# Designing a minibinder against a globin-coupled chemotaxis protein

The target was a globin-coupled methyl-accepting chemotaxis protein from Roseobacteraceae, and the binder was a helical protein of 64 residues.

Starting design: MSFLLQTAEEFEAKFGGSKAVRELVEKVRAVPPEDQQDVALEFFEEHPKLFKELIKVGIEMLSR

Target: MLAVKQISLVRNDFRRLAPVRPEMFKRFYERLFEIAPHTRDLYSESLTEEAIRVNGLLEIAFLSLDHPQAMFATLHTLGRDFSGFGIWETQSDLVVDLLVEVFAEFGGEDWGTELEKAWHSVLSFIAQGMKEGVVPKGAIA

Folding the sequences together gives this model.
Amino acid sequence: MLAVKQISLVRNDFRRLAPVRPEMFKRFYERLFEIAPHTRDLYSESLTEEAIRVNGLLEIAFLSLDHPQAMFATLHTLGRDFSGFGIWETQSDLVVDLLVEVFAEFGGEDWGTELEKAWHSVLSFIAQGMKEGVVPKGAIA
Amino acid sequence: MSFLLQTAEEFEAKFGGSKAVRELVEKVRAVPPEDQQDVALEFFEEHPKLFKELIKVGIEMLSR
Repeated sequence: MLAVKQISLVRNDFRRLAPVRPEMFKRFYERLFEIAPHTRDLYSESLTEEAIRVNGLLEIAFLSLDHPQAMFATLHTLGRDFSGFGIWETQSDLVVDLLVEVFAEFGGEDWGTELEKAWHSVLSFIAQGMKEGVVPKGAIA
Repeated sequence: MSFLLQTAEEFEAKFGGSKAVRELVEKVRAVPPEDQQDVALEFFEEHPKLFKELIKVGIEMLSR
């Protein structure tokens, strides 16, 4: 089970990132296309629109972390519908690692190992839950 | 919480106006973006049924 402190750290940092999320998530897609160029074919919308979509996923996820089971059942269907979120299931390690790198690039004064681990744990929890369609068993301490 | 506000607009477009949804939107827009998540979390603790319905709409919007 994800630790309460890790959820709090991530929610607080995500709140801080509010003014820069469009630029940050565009940077995520730019880097994704650099290291995995074939992923570009998955996305028909502008990077501005795709940045809005990944931000929307994370807004929903962070509102839902206290009661995640219903969210994961619905998100599982989203990954199957080829909406560009399929890479969260098929290449979850790449997605998680790249997001953490981008969050570090936009990190504030408090960025460090504890926050980095918290982001990695929360994002891994979301990706695994999306893949499985249920709350991941034993994924949270 | 810009995606939450978009979700509220979609909810009203699909199901008509709701006093609770309008109240949520007013409360969220009344604070700076960095405070909107906490306002939304507090509101949904008081309205868990609305939370479930709005999250469902929001996830459907992500699927296009």

All structures were computed, and each edit's effect was inferred from those predictions rather than measured.

The starting design lay against a largely helical surface. Near its N-terminus, Phe3 rested on the target's Gly56 and Ile60. Its third helix reached the target's Arg11, Arg15 and Leu63, while its fourth set Phe51, Ile55, Ile59 and Leu62 along a mostly hydrophobic stretch. This was the first working design, meaning the best so far, on which edits were made and against which they were judged.

1. The first edit changed isoleucine 55 to phenylalanine, where the isoleucine had leaned on the target's Ile60. According to the model, this likely had little effect on binding. The ring kept that contact and also reached the target's Ser64, Met71 and Thr74. There was apparently room for it, but touching more surface brought no clear benefit, and the edit was not kept.

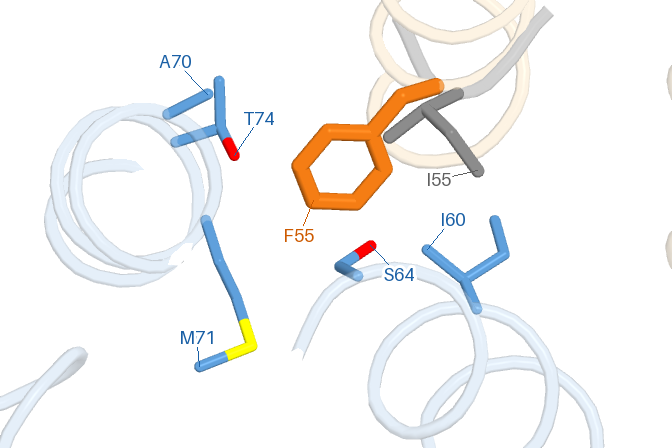
Isoleucine 55 to phenylalanine, with the old side chain in gray, the new one in orange, and target residues including Ile60, Ser64, Met71 and Thr74 in blue. These views use one predicted model apiece and draw its polar contacts as dashes; the discussion ignores those that don't recur across predictions.

2. This design combined lysine 49 to glutamate with valine 57 to isoleucine, at fourth-helix positions that had no consistent contact with the target. Under these edits, the predicted affinity moved downward. The binder could no longer be placed with confidence, so contacts offered no explanation, and neither edit could be singled out. Both were dropped.

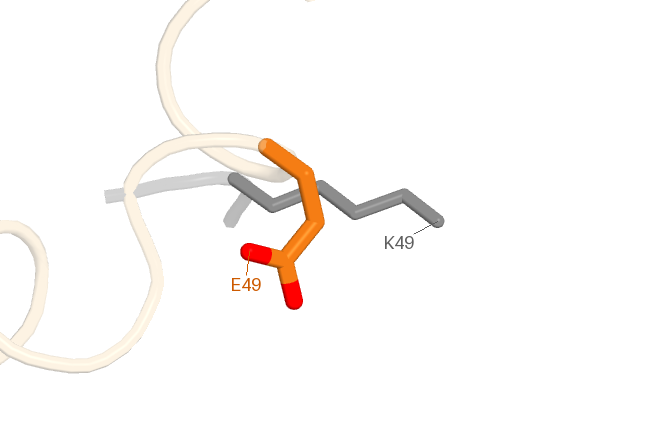
Lysine 49 to glutamate, with no target residue near enough to show.

3. Proline 33 to isoleucine altered a third-helix residue that had only grazed the target's Ala18. The edit probably made no real difference to modelled binding. Isoleucine settled more fully against that alanine, but so small a hydrophobic contact seemed to be worth little. The working design stayed as it was.

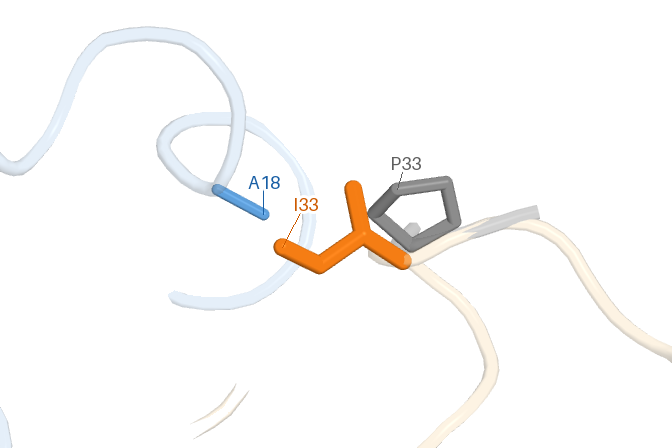
Proline 33 to isoleucine, beside the target's Ala18.

4. Leucine 4 to glutamate came with arginine 64 to lysine. The leucine's backbone had hydrogen-bonded to the target's Glu59, and the arginine had brushed the target's Arg53. Given these edits, the binder was predicted to bind far worse. No reliable pose emerged, and the pair was discarded. Repulsion between the new glutamate and the target's Glu59 was a plausible cause, though that edit was not tested alone.

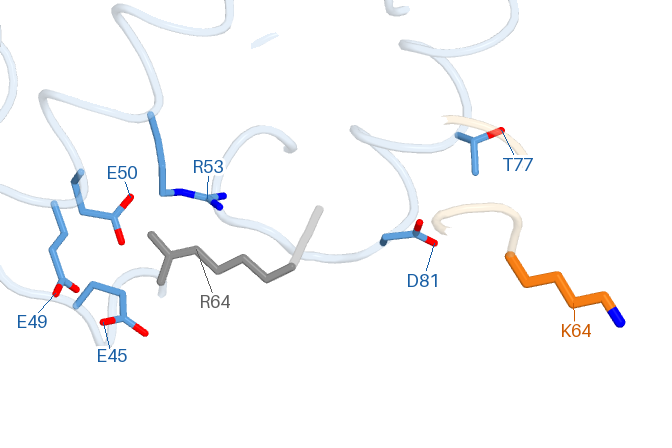
Arginine 64 to lysine, overlaid on the earlier design's pose, among target residues including Glu49, Glu50, Arg53 and Asp81.

5. Methionine 1 to arginine was paired with proline 33 to valine. The methionine had lain against the target's Glu59 and Leu63, while the proline just reached its Ala18. Predicted binding worsened. Neither new residue held a contact, and the binder's Gln37 moved its hydrogen bond from the target's backbone at Arg11 to that at Glu59. Lost methionine packing may have mattered, but the effects could not be separated, and neither edit was kept.

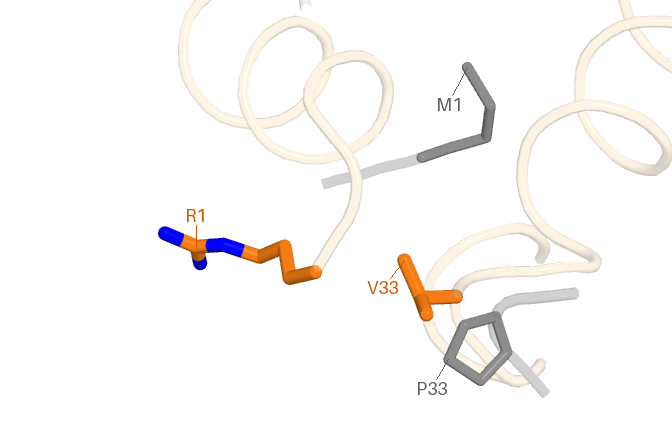
Methionine 1 to arginine and proline 33 to valine, with the old binder overlaid on the new pose and no target residue close enough to draw.

6. Phenylalanine 3 to tyrosine added a hydroxyl to the ring that sat on the target's Gly56 and Ile60, at a position whose backbone bonded to the target's Glu59. With this edit, the binder was expected to bind far less tightly. Its placement became uncertain, and phenylalanine stayed. A glycine leaves a shallow hollow on a helix, and this one may have offered the hydroxyl neither room nor a hydrogen-bond partner.

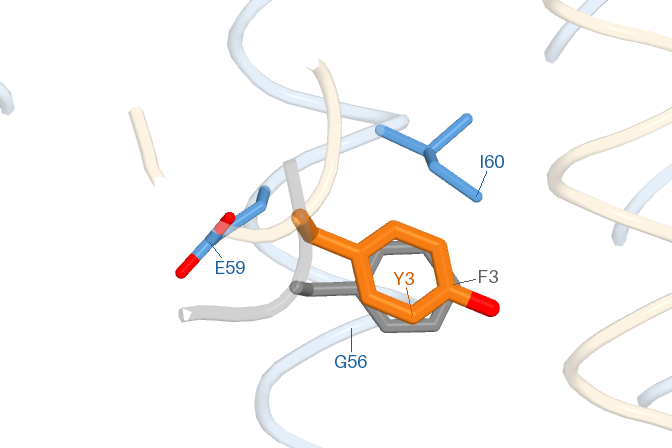
Phenylalanine 3 to tyrosine, with the target's Gly56, Glu59 and Ile60.

7. Leucine 41 to lysine and isoleucine 59 to arginine were made together. The leucine had touched the target's Arg11 and Leu63, and the isoleucine its Ile60 and Thr74. By the model's account, the pair likely diminished binding greatly. No trustworthy pose remained, and both were rejected. Each put a positive charge against hydrophobic surface, where shedding water is costly, so either could have been responsible.

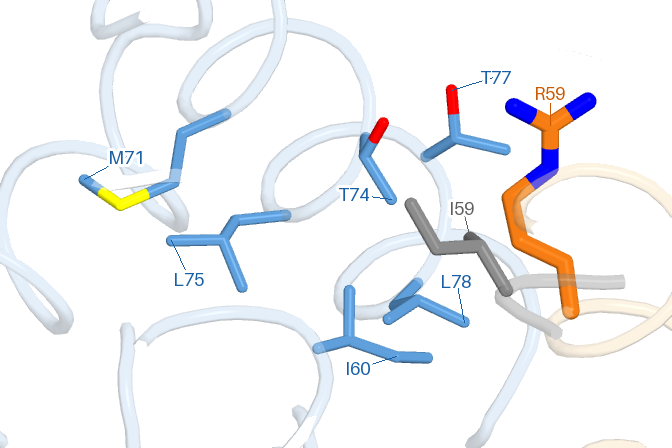
Isoleucine 59 to arginine, with target residues including Ile60, Met71, Thr74 and Leu78.

8. Phenylalanine 44 to arginine replaced a third-helix ring that had only skimmed the target's Leu63. Under this edit, the computed affinity moved upward. The arginine formed a salt bridge with the target's Asp66 and hydrogen-bonded to its His67 and the backbone of its Leu63. These polar partners, in and beside a loop, apparently outweighed the like charge of the target's nearby Arg11. This became the working design.

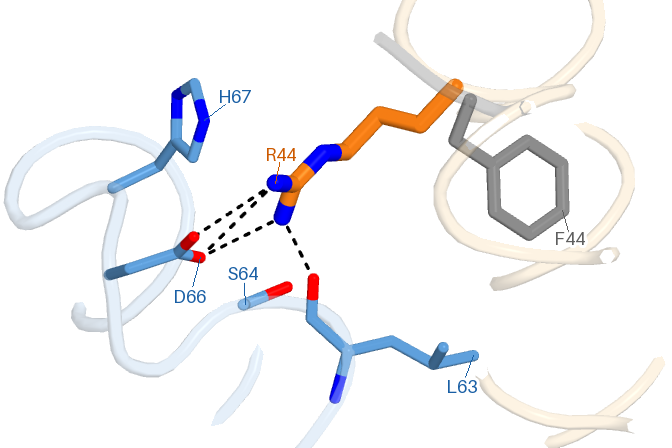
Phenylalanine 44 to arginine, with the target's Leu63, Ser64, Asp66 and His67.

9. Proline 33 to valine was now joined by serine 63 to arginine. The proline had lightly touched the target's Ala18, and the serine its Arg53 and Asp81. The pair probably improved binding, as modelled. Valine rested on that alanine, while the new arginine made a salt bridge with the target's Asp81 and lay against its Phe82. Either edit could have contributed, and both were carried forward.

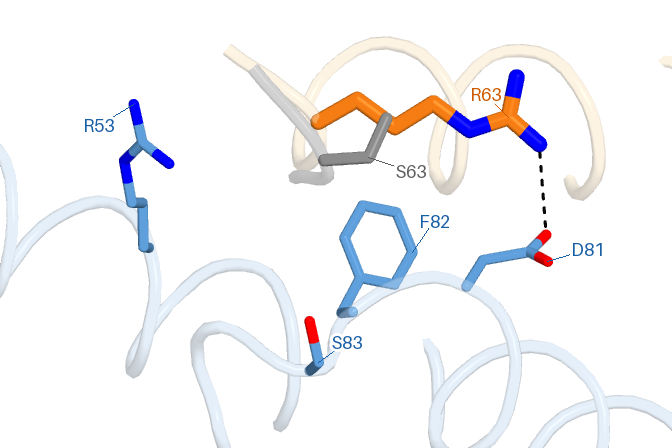
Serine 63 to arginine, with the target's Arg53, Asp81, Phe82 and Ser83.

10. Arginine 63 to alanine cut back the side chain that had just engaged the target's Asp81 and Phe82. Given this edit, the binder was predicted to bind about as well as before. Alanine made no lasting contact, so the salt bridge appeared dispensable. The preceding gain may instead have come from the binder's Val33 or from replacing serine with a better helix former. The working design retained arginine.

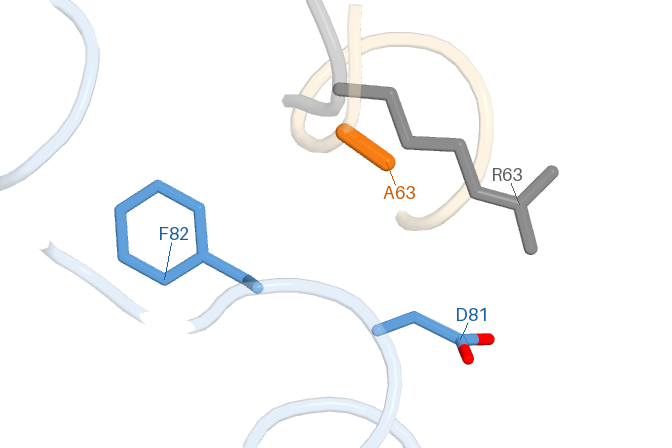
Arginine 63 to alanine, beside the target's Asp81 and Phe82.

11. Phenylalanine 51 to leucine accompanied leucine 62 to glutamate. The phenylalanine had rested on the target's Leu63, and the leucine had nestled among its Arg53, Gly56, Leu57, Ile60 and Phe82. Predicted binding worsened sharply. The binder's Leu51 preserved the old contact, but its Glu62 kept only the target's Phe82. A charge in that largely hydrophobic pocket seemed the likelier cause, though it was not isolated. Both edits were dropped.

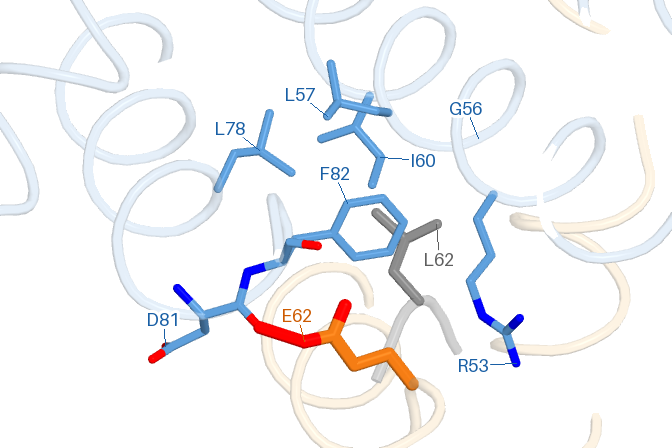
Leucine 62 to glutamate, with target residues including Arg53, Gly56, Leu57, Ile60 and Phe82.

12. Leucine 41 to valine shortened a side chain lying against the target's Arg11 and Leu63. With this edit, the binder was expected to bind less tightly. Valine scarcely reached either residue, and the binder's Gln37 lost a hydrogen bond to the target's Glu59. Being hydrophobic was apparently not enough without the reach of leucine, which was retained.

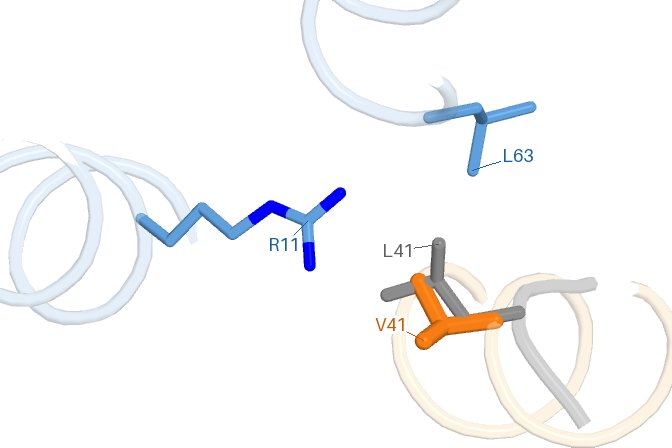
Leucine 41 to valine, with the target's Arg11 and Leu63.

13. Leucine 41 to tyrosine put a larger residue at the same spot by the target's Arg11 and Leu63. From what the model said, this likely diminished binding. Tyrosine touched the arginine but lost the target's Leu63, and the same hydrogen bond from the binder's Gln37 disappeared. Together with valine, this suggested that the site selected for shape as well as length. Leucine stayed.

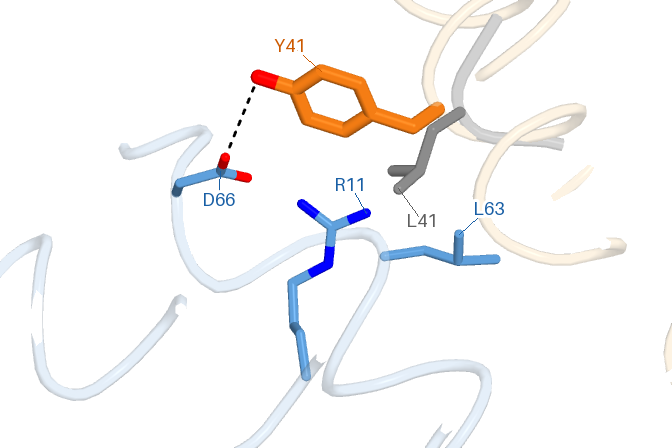
Leucine 41 to tyrosine, with the target's Arg11, Leu63 and Asp66.

14. Aspartate 38 to alanine removed a carboxylate that had formed a salt bridge with the target's Arg15. The predicted affinity hardly moved. Alanine did not engage the target, but the binder's Asp35, about a helical turn away, took over the bridge, which may have masked any cost. The edit was not adopted.

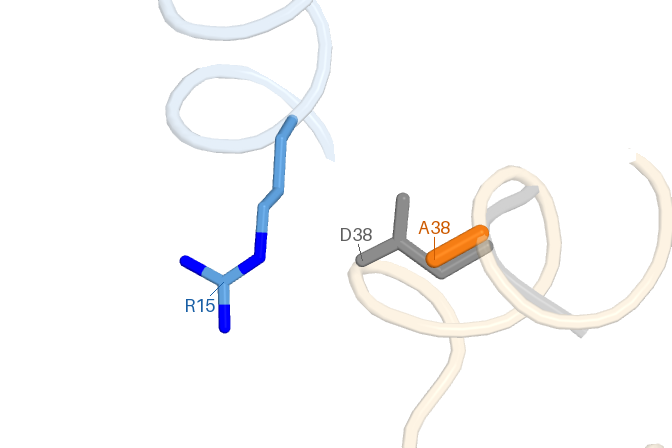
Aspartate 38 to alanine, beside the target's Arg15.

15. Phenylalanine 3 to serine exchanged the ring covering the target's Gly56, Glu59 and Ile60 for a small polar group. The edit probably impaired modelled binding. Serine made only glancing contact with the target's Ile52, Asn55, Gly56 and Glu59, and none with its Ile60. It presumably left bare the surface that the ring had buried, and it was not kept.

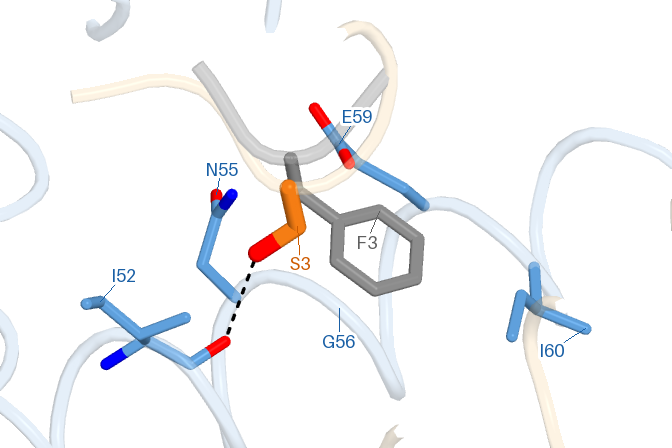
Phenylalanine 3 to serine, with the target's Ile52, Asn55, Gly56, Glu59 and Ile60.

16. Glutamine 37 to threonine changed a residue that had hydrogen-bonded to both backbone and side chain of the target's Glu59 while leaning on its Leu63. Given threonine, the binder was predicted to bind far worse. The new residue only brushed those partners. Although threonine can make hydrogen bonds, it was probably too short to make these, and glutamine remained.

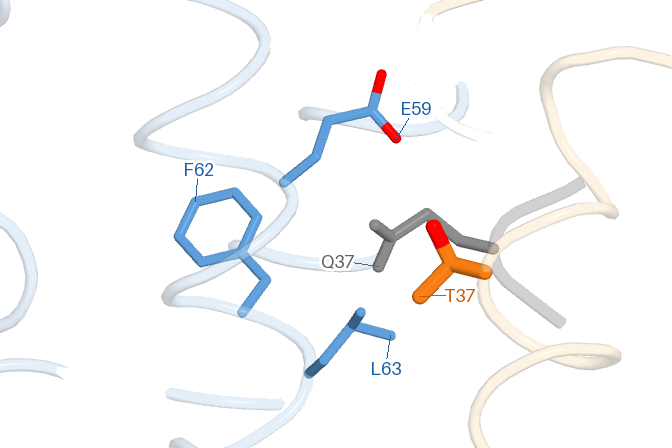
Glutamine 37 to threonine, with the target's Glu59, Phe62 and Leu63.

17. Leucine 62 to tyrosine altered the residue seated among the target's Arg53, Gly56, Leu57, Ile60 and Phe82. Computed binding worsened greatly. Tyrosine touched the target's Ile52, Arg53 and Phe82, and its backbone hydrogen-bonded to that arginine, but it lost the target's Gly56, Leu57 and Ile60. The ring seemed too bulky to sit where leucine had, and the edit was discarded.

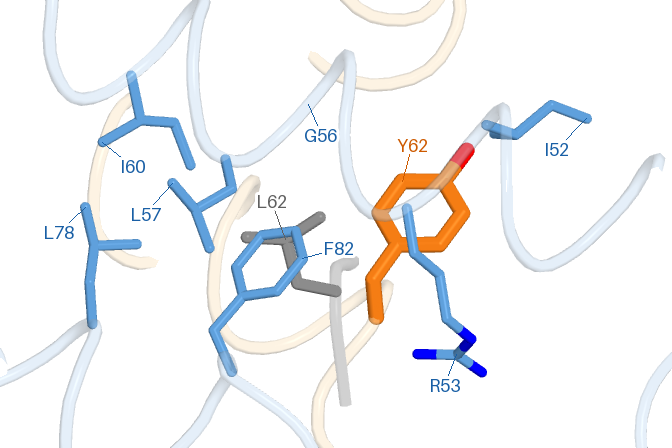
Leucine 62 to tyrosine, with target residues including Ile52, Arg53, Leu57, Ile60 and Phe82.

18. Alanine 40 to methionine lengthened a third-helix side chain already touching the target's Leu63. With this edit, the binder was expected to bind more tightly. Methionine met the same leucine and gained no new partner, so the contacts alone did not explain the result. Its flexible chain may have covered the leucine more completely. The edit entered the working design.

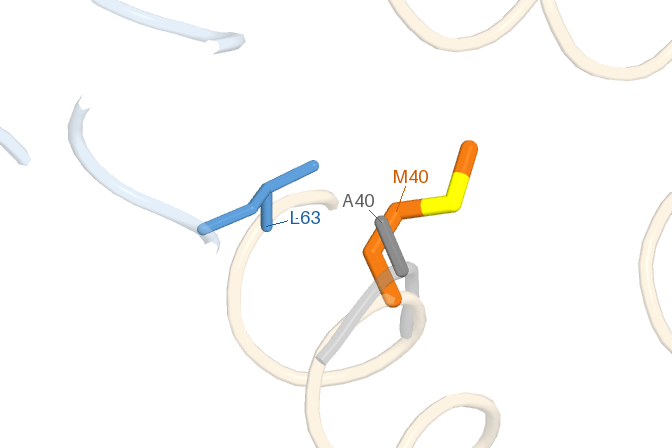
Alanine 40 to methionine, beside the target's Leu63.

19. Phenylalanine 3 to tryptophan enlarged the ring lying on the target's Gly56, Glu59 and Ile60. According to the model, this likely diminished binding. Tryptophan still touched the glycine and glutamate but traded the target's Ile60 for its Ile52. As with tyrosine and serine, the result suggested a site closely matched to phenylalanine, which was retained.

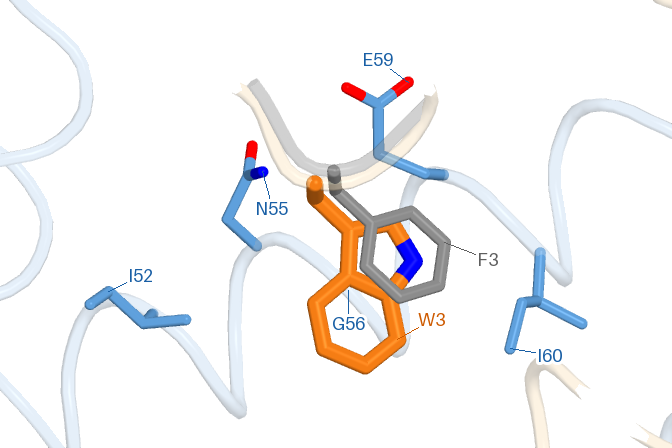
Phenylalanine 3 to tryptophan, with the target's Ile52, Asn55, Gly56, Glu59 and Ile60.

The best design overall carried proline 33 to valine, alanine 40 to methionine, phenylalanine 44 to arginine and serine 63 to arginine. It was predicted to bind far better than the start, with a confidently modelled interface.

Final design: MSFLLQTAEEFEAKFGGSKAVRELVEKVRAVPVEDQQDVMLEFREEHPKLFKELIKVGIEMLRR

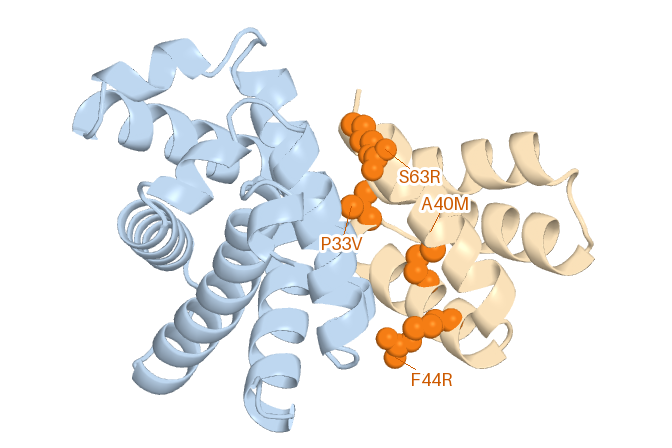
The whole final complex, with the target in pale blue, the binder in pale orange and the side chains that differ from the start as orange spheres.

Against this target, the predictions favored closely fitted hydrophobic side chains, supported by polar ones long enough to reach their partners. On the binder, that meant phenylalanine at 3 over the target's Gly56 and Ile60, leucine at 62 in the pocket by the target's Leu57, and methionine at 40 and leucine at 41 around the target's Leu63. The favored polar residues were glutamine at 37, bonding to the target's Glu59, and arginine at 44, reaching its Asp66 and His67.

Other binder positions were more forgiving: 55 accepted a ring, and the salt-bridging residues at 38 and 63 could each become alanine at little predicted cost. The predictions argued against smaller or bulkier replacements at 3 and 41, a short side chain at 37 and a large ring at 62. Charges at 4, 41, 59 and 62 also looked best avoided, although that evidence came only from paired edits.